# Engineering a nanobody against Phenylacetic acid degradation b

The target is Phenylacetic acid degradation b from Bacillales.

Target sequence: MNTKKKSLCVYDVFTRIKRGDDLVHIGSVEAETEELAKVYASFTYDEEKWVEMLVVKRDQIYWIRKPEALLEKEEA

Starting nanobody, numbered sequentially along the chain: EVQLVESGGRLVRTGGSLRLSCAASGLNSKRHLFSWFRQAPGKEREVVADIDPARDVTWHADFVKGRFTISRDNAKNTVYLQMNSLKPEDTAVYYCARLRRKNKKLELHWGQGTQVTVSS

Here is the predicted structure of the unmutated complex.
Amino acid sequence: MNTKKKSLCVYDVFTRIKRGDDLVHIGSVEAETEELAKVYASFTYDEEKWVEMLVVKRDQIYWIRKPEALLEKEEA
Amino acid sequence: EVQLVESGGRLVRTGGSLRLSCAASGLNSKRHLFSWFRQAPGKEREVVADIDPARDVTWHADFVKGRFTISRDNAKNTVYLQMNSLKPEDTAVYYCARLRRKNKKLELHWGQGTQVTVSS
């Protein structure tokens, strides 16, 4: 009666580089849990930011204004 | 292959202190991160602290800041977790974990865990 292996979720990674920087999306990681995502992000994106780093599970991001225009995504 | 062996878990009283050790044989690569995780009964495993020994950089979860300190002894190839001001809610199995990049993929290894029990 074992729980199935958790599926991977995508977590978006944001950082703030000090000295007037905004919080910037720098990439993503895949992890089975939020706790693993924290570790994976810290390890993966370790070259330039140290001050602030956070992850957000992608399916927990709720856009207020999102350019859902198919034109923008399909132009490529 | 790196093996991780935790030790030091035991029963302690509230307010007490304890130091956990993680022996990491074969520890000579520069691009590794070591972490302590814990898992209380019925709860998901949660990260407690990280250390990048090559860069001497550490991180601690908010729920342990000021109480727990991750450290390492390079000569002994050992990572430590010093736990002070212990509370019953710190009761859990504590795991040492090693994260490395292999072939552009992340590879995570776990130790067997060591039980910490904090009594009133």

All structures and binding outcomes here are computed predictions, not experimental measurements.

## The CDR1 and CDR3 loops

Candidate 1 makes the binder replacements Leu33His + Arg100Tyr + Lys105Arg and is predicted to weaken binding. Position 33 lies in CDR1 and the others in CDR3. Neither this candidate nor the starting design can be placed reliably on the target, so contacts offer no explanation.

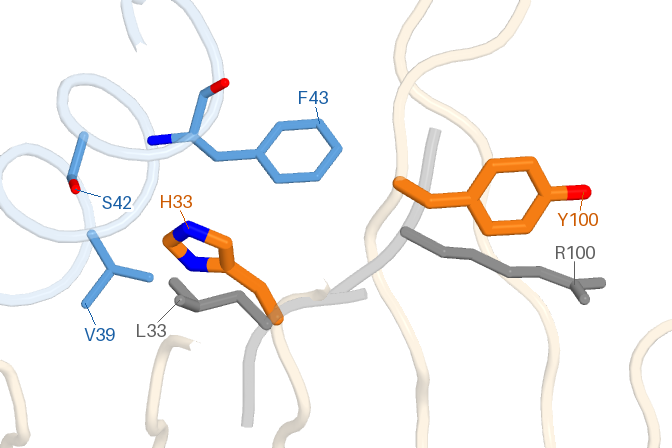
Binder replacements Leu33His + Arg100Tyr are shown with old side chains in gray, new ones in orange, and target Val39, Ser42 and Phe43 in blue. The close-ups each come from a single predicted structure, whose polar contacts are dashed; some don't hold up in repeat predictions, and the text doesn't count them.

Candidate 2, Leu33His alone, is also expected to be a worse binder. Exchanging a hydrophobic side chain for a polar ring leaves the binding geometry unresolved. The starting design remains the parent sequence, the best so far and the basis for the next candidate.

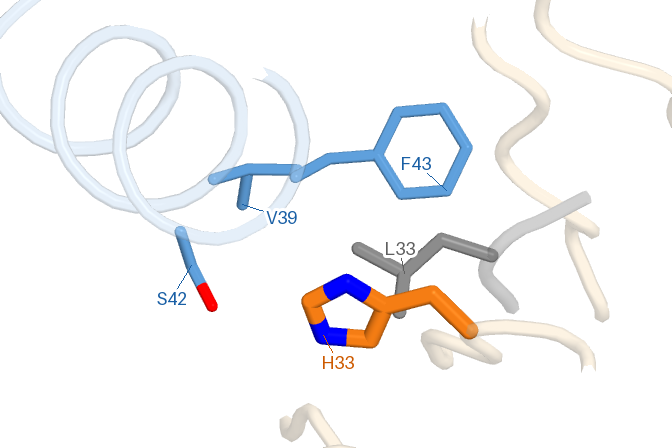
Binder Leu33His is shown with target Val39, Ser42 and Phe43.

## CDR2 and target Asp46

Candidate 3, Asp52Asn in CDR2, outperforms the parent sequence in predicted binding. A credible complex now emerges, with binder Asn52 resting against Asp46 in a target loop. The neutral amide is about the size of aspartate and plausibly removes repulsion between like charges. Asn52 is carried forward.

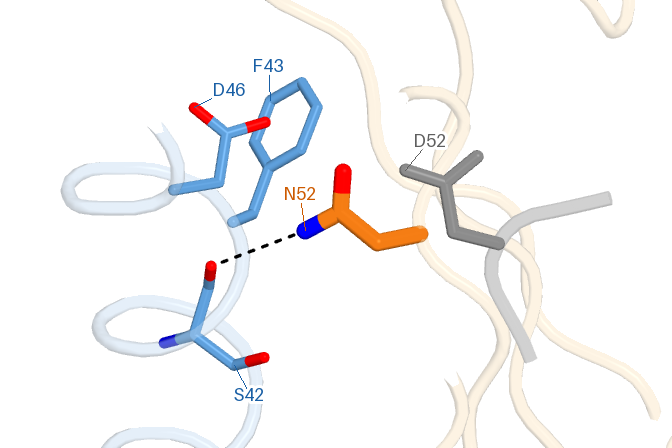
Binder Asp52Asn is shown with target Ser42, Phe43 and Asp46.

Candidate 4, Asn52Tyr + Pro53Leu + Arg55Glu, leaves the modelled hold on the target far looser. In the parent sequence, Asn52 lies against target Asp46, Arg55 grazes it, and Pro53 brushes target Phe43. The candidate has no dependable placement. Glutamate near Asp46 may restore repulsion, although the bulky tyrosine or the leucine could also be responsible.

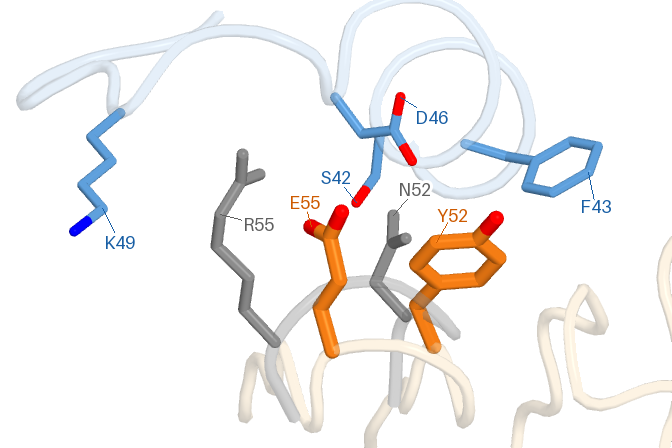
Binder Asn52Tyr + Arg55Glu is laid onto the earlier design's pose, with target Ser42, Phe43, Asp46 and Lys49.

Candidate 5, Leu33Met + Asn52Asp + Ala54His, greatly weakens predicted binding. Beforehand, binder Leu33 sits against target Phe43 and binder Ala54 has no lasting partner; afterward, the complex is unresolved. The return of an acid at position 52 fits the repulsion argument, but its effect is not isolated here.

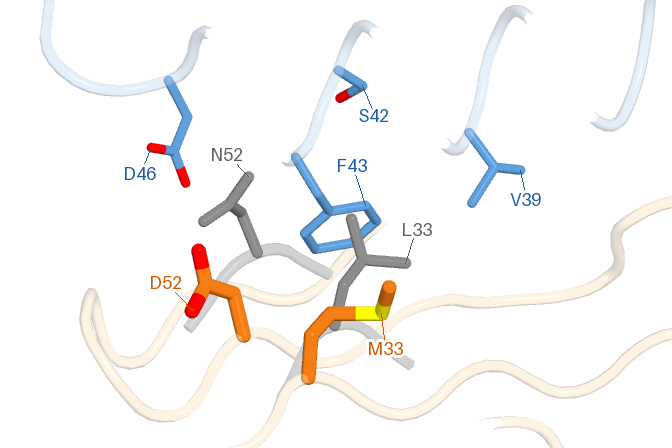
Binder Leu33Met + Asn52Asp is shown with target Val39, Ser42, Phe43 and Asp46.

## Around the target helix and Phe43

Candidate 6, Arg31Gln + Arg101Gln + Leu108Val, is computed to be a worse binder. The original side chains touch the helix only lightly: Arg31 at target Phe43, Arg101 at target Phe43 and Thr44, and Leu108 at target Leu36 and Tyr40. Shorter side chains may fail to reach, though the candidate gives no reliable structure to confirm this.

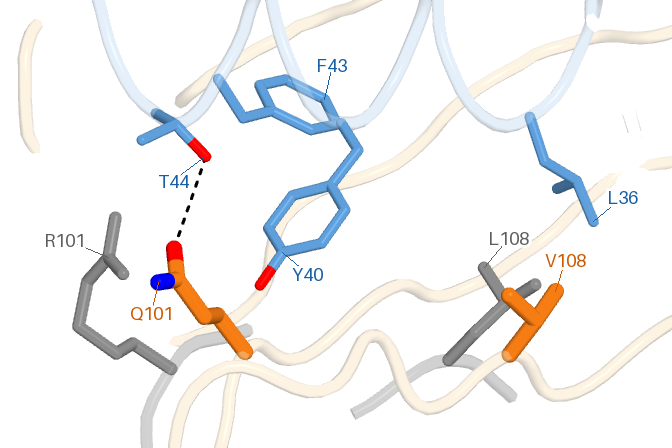
Binder Arg101Gln + Leu108Val is shown with target Leu36, Tyr40, Phe43 and Thr44.

Candidate 7, Leu33Trp + Asn52Ser + Leu108Phe, is predicted to underperform the parent sequence. Large rings replace leucines facing the helix, and a short hydroxyl side chain replaces the amide beside target Asp46. The placement becomes uncertain, perhaps through crowding, loss of the amide contact, or both.

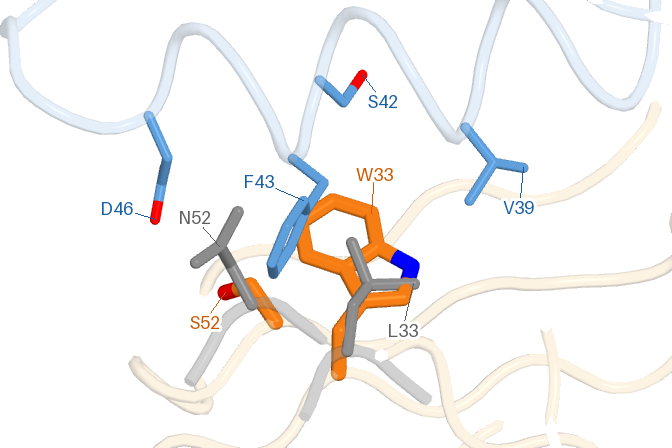
Binder Leu33Trp + Asn52Ser is shown with target Val39, Ser42, Phe43 and Asp46.

Candidate 8, Leu33Tyr + Pro53Leu + Arg101Asn, loosens the predicted hold. Each original residue meets target Phe43, Leu33 most substantially. Reshaping the surroundings of that ring yields no well-defined complex, and no single replacement can be blamed.

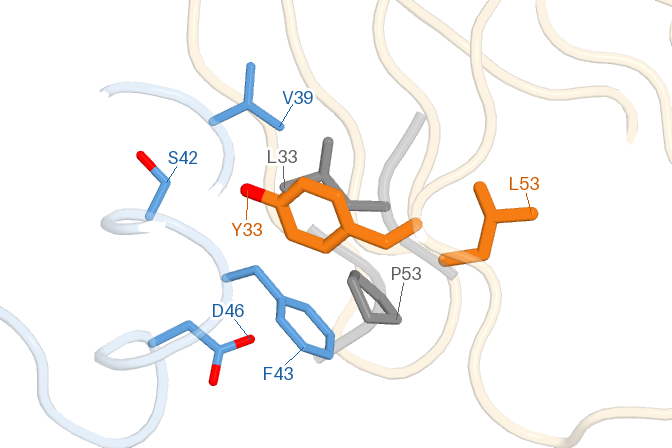
Binder Leu33Tyr + Pro53Leu is shown with target Val39, Ser42, Phe43 and Asp46.

Candidate 9, Leu33His with Asn52 now present, weakens modelled binding. Leucine's packing against target Phe43 gives way to an uncertain arrangement, suggesting that leucine suits the ring better in this sequence context. The parent sequence still carries only Asp52Asn.

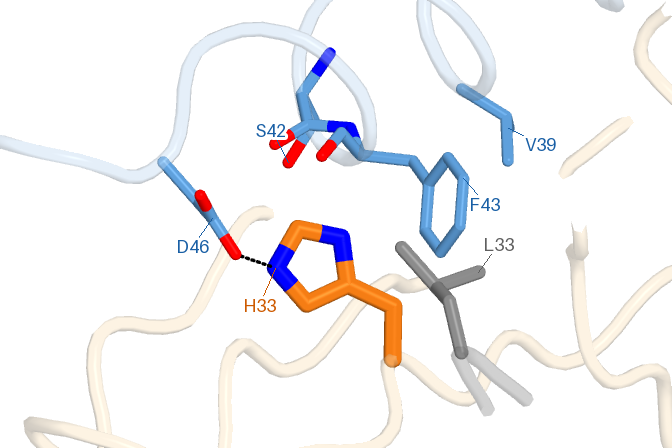
Binder Leu33His is shown with target Val39, Ser42, Phe43 and Asp46.

Candidate 10, Asn52Gln, is expected to be a neutral change and is not kept. The longer amide trades packing against target Asp46 for a hydrogen bond to target Ser42. Either uncharged amide appears to suit this position.

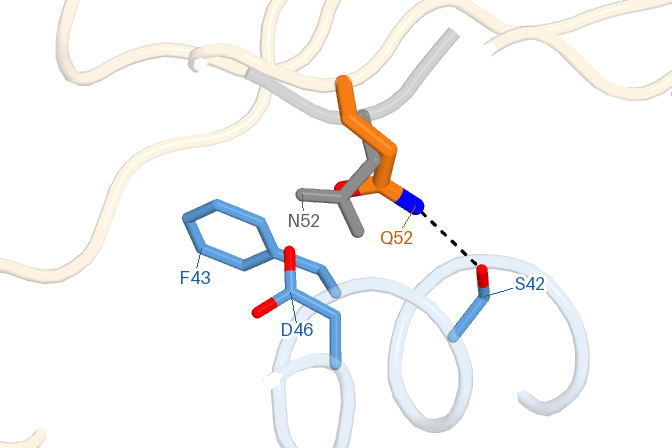
Binder Asn52Gln is shown with target Ser42, Phe43 and Asp46.

Candidate 11, Arg100Ser in CDR3, roughly matches the parent sequence in predicted binding. Both residues only skim target Phe43, so arginine's length and charge seem to contribute little. Arg100 stays.

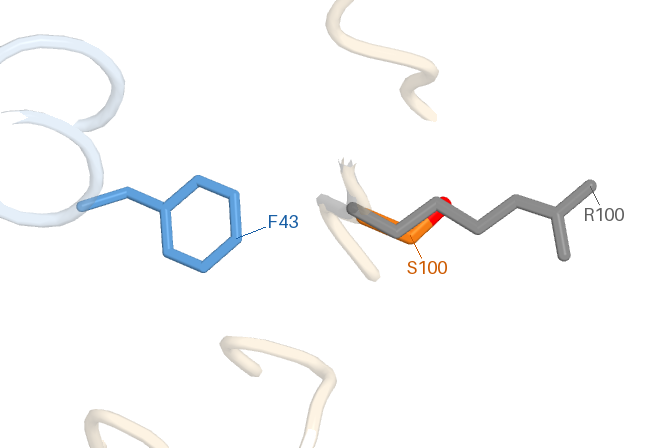
Binder Arg100Ser is shown with target Phe43.

Candidate 12, Pro53Phe in CDR2, tightens the modelled hold. Proline brushes target Phe43, yet the new phenylalanine has no persistent target contact. The gains lie elsewhere: binder Arg55 settles against target Asp46 and hydrogen-bonds to its backbone, while binder Arg101 hydrogen-bonds to the backbone of target Phe43. Removing proline's backbone constraint may let the loops adjust. Phe53 joins the parent sequence.

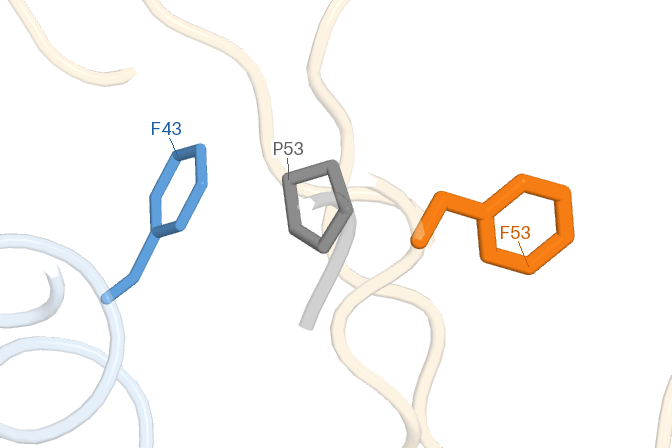
Binder Pro53Phe is shown with target Phe43.

## CDR3 and the hydrophobic face of the helix

Candidate 13, Leu99Ile, leaves predicted binding about as it is. Both isomers lie against target Val39, Tyr40 and Phe43, a patch that apparently accepts either branching pattern. Binder framework residue Phe37 gains contact with target Glu35 without clear benefit, and the parent sequence is unchanged.

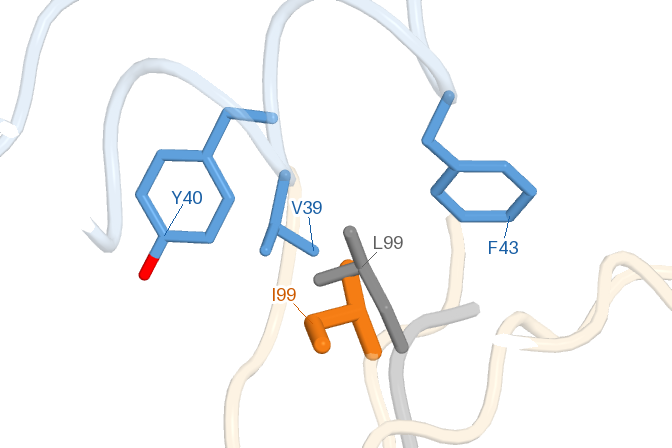
Binder Leu99Ile is shown with target Val39, Tyr40 and Phe43.

Candidate 14, Leu33His + Arg100Tyr + Leu106Pro, is predicted to be a better binder and becomes the parent sequence. His33 keeps leucine's contact with target Phe43 and also reaches target Ser42. Tyr100, like arginine, only grazes Phe43, while Pro106 preserves packing against target Tyr40 and Phe43.

Elsewhere, binder Trp59 gains packing with target Lys38 and Val39 and a hydrogen bond to Ser42. Binder Arg55 and Arg101 lose salt bridges to target Asp46, and Arg101 loses its bond to the Phe43 backbone. Because Leu33His alone is unfavorable in earlier backgrounds, its effect may depend on its neighbors or be outweighed by the other replacements.

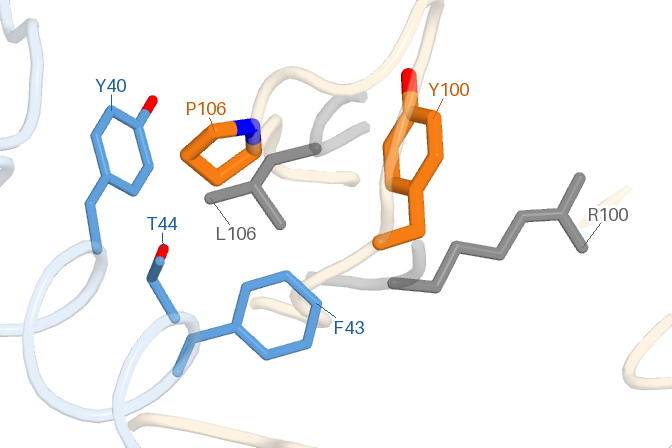
Binder Leu106Pro + Arg100Tyr is shown with target Tyr40, Phe43 and Thr44.

Candidate 15, Phe53Ile + Leu99Ile + Glu107Ala, surpasses the parent sequence in computed binding, and all three replacements are kept. Position 53 still has no steady target partner. Ile99 meets target Val39 and Phe43, whereas leucine meets Tyr40 and Phe43. Ala107, like glutamate, just brushes target Tyr40, and binder Trp59 loses its packing with Val39. These small shifts do not clearly explain the gain.

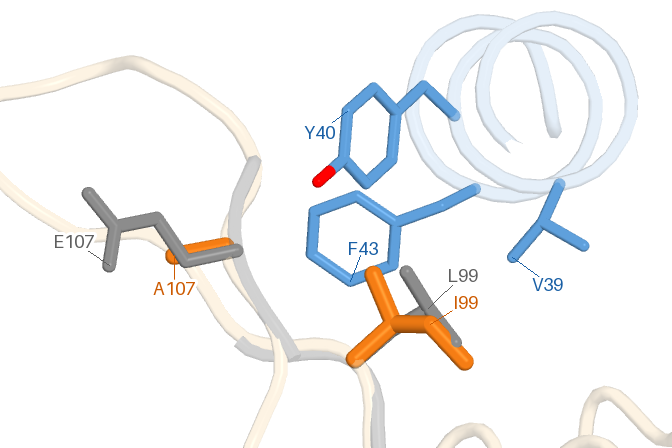
Binder Leu99Ile + Glu107Ala is shown with target Val39, Tyr40 and Phe43.

## CDR3 and the target strand

Candidate 16, Lys105Arg, leaves the predicted hold much as it was and is not adopted. Either side chain forms a salt bridge with target Glu30, suggesting that this site accepts a positive charge in either shape.

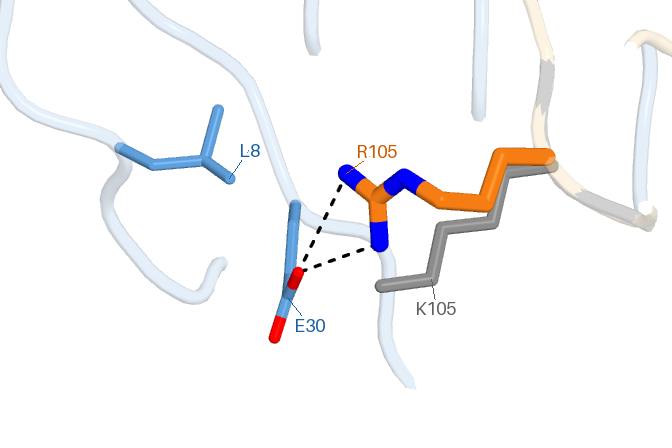
Binder Lys105Arg is shown with target Leu8 and Glu30.

## The whole interface

The best design is candidate 15, which differs from the start by Leu33His + Asp52Asn + Pro53Ile + Leu99Ile + Arg100Tyr + Leu106Pro + Glu107Ala. Its predicted binding is far better than that of the start, although confidence in the modelled interface is moderate.

Final sequence: EVQLVESGGRLVRTGGSLRLSCAASGLNSKRHHFSWFRQAPGKEREVVADINIARDVTWHADFVKGRFTISRDNAKNTVYLQMNSLKPEDTAVYYCARIYRKNKKPALHWGQGTQVTVSS

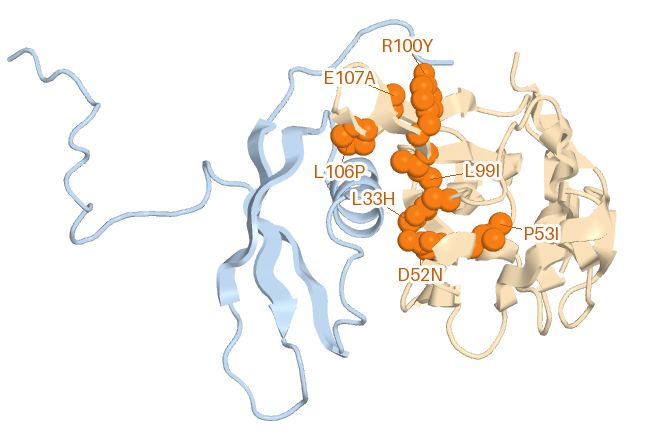
The final complex shows the target in pale blue and the binder in pale orange, with side chains that differ from the start as orange spheres.

The predictions favor a binder that covers the target helix around Val39, Tyr40 and Phe43 with largely nonpolar side chains. Binder Ile99, Pro106 and Leu108 supply these, supported by framework Phe37 and Val47. Binder His33 and Arg101 also flank target Phe43, and binder Trp59 hydrogen-bonds to target Ser42.

Around this patch, the models favor polar and charge complementarity. The binder offers a neutral amide at 52 and arginine at 55 toward target Asp46, lysine or arginine at 105 toward target Glu30, and glutamate at 44 toward target Lys6. Phenylalanine or isoleucine at binder position 53 appears in the improved designs without steady target contact, while position 100 seems tolerant.

The clearest thing to avoid, by these predictions, is an acidic side chain facing target Asp46. Combined replacements that shorten binder Arg101 or put a large aromatic residue at 33 are also disfavored, although their individual effects remain unresolved.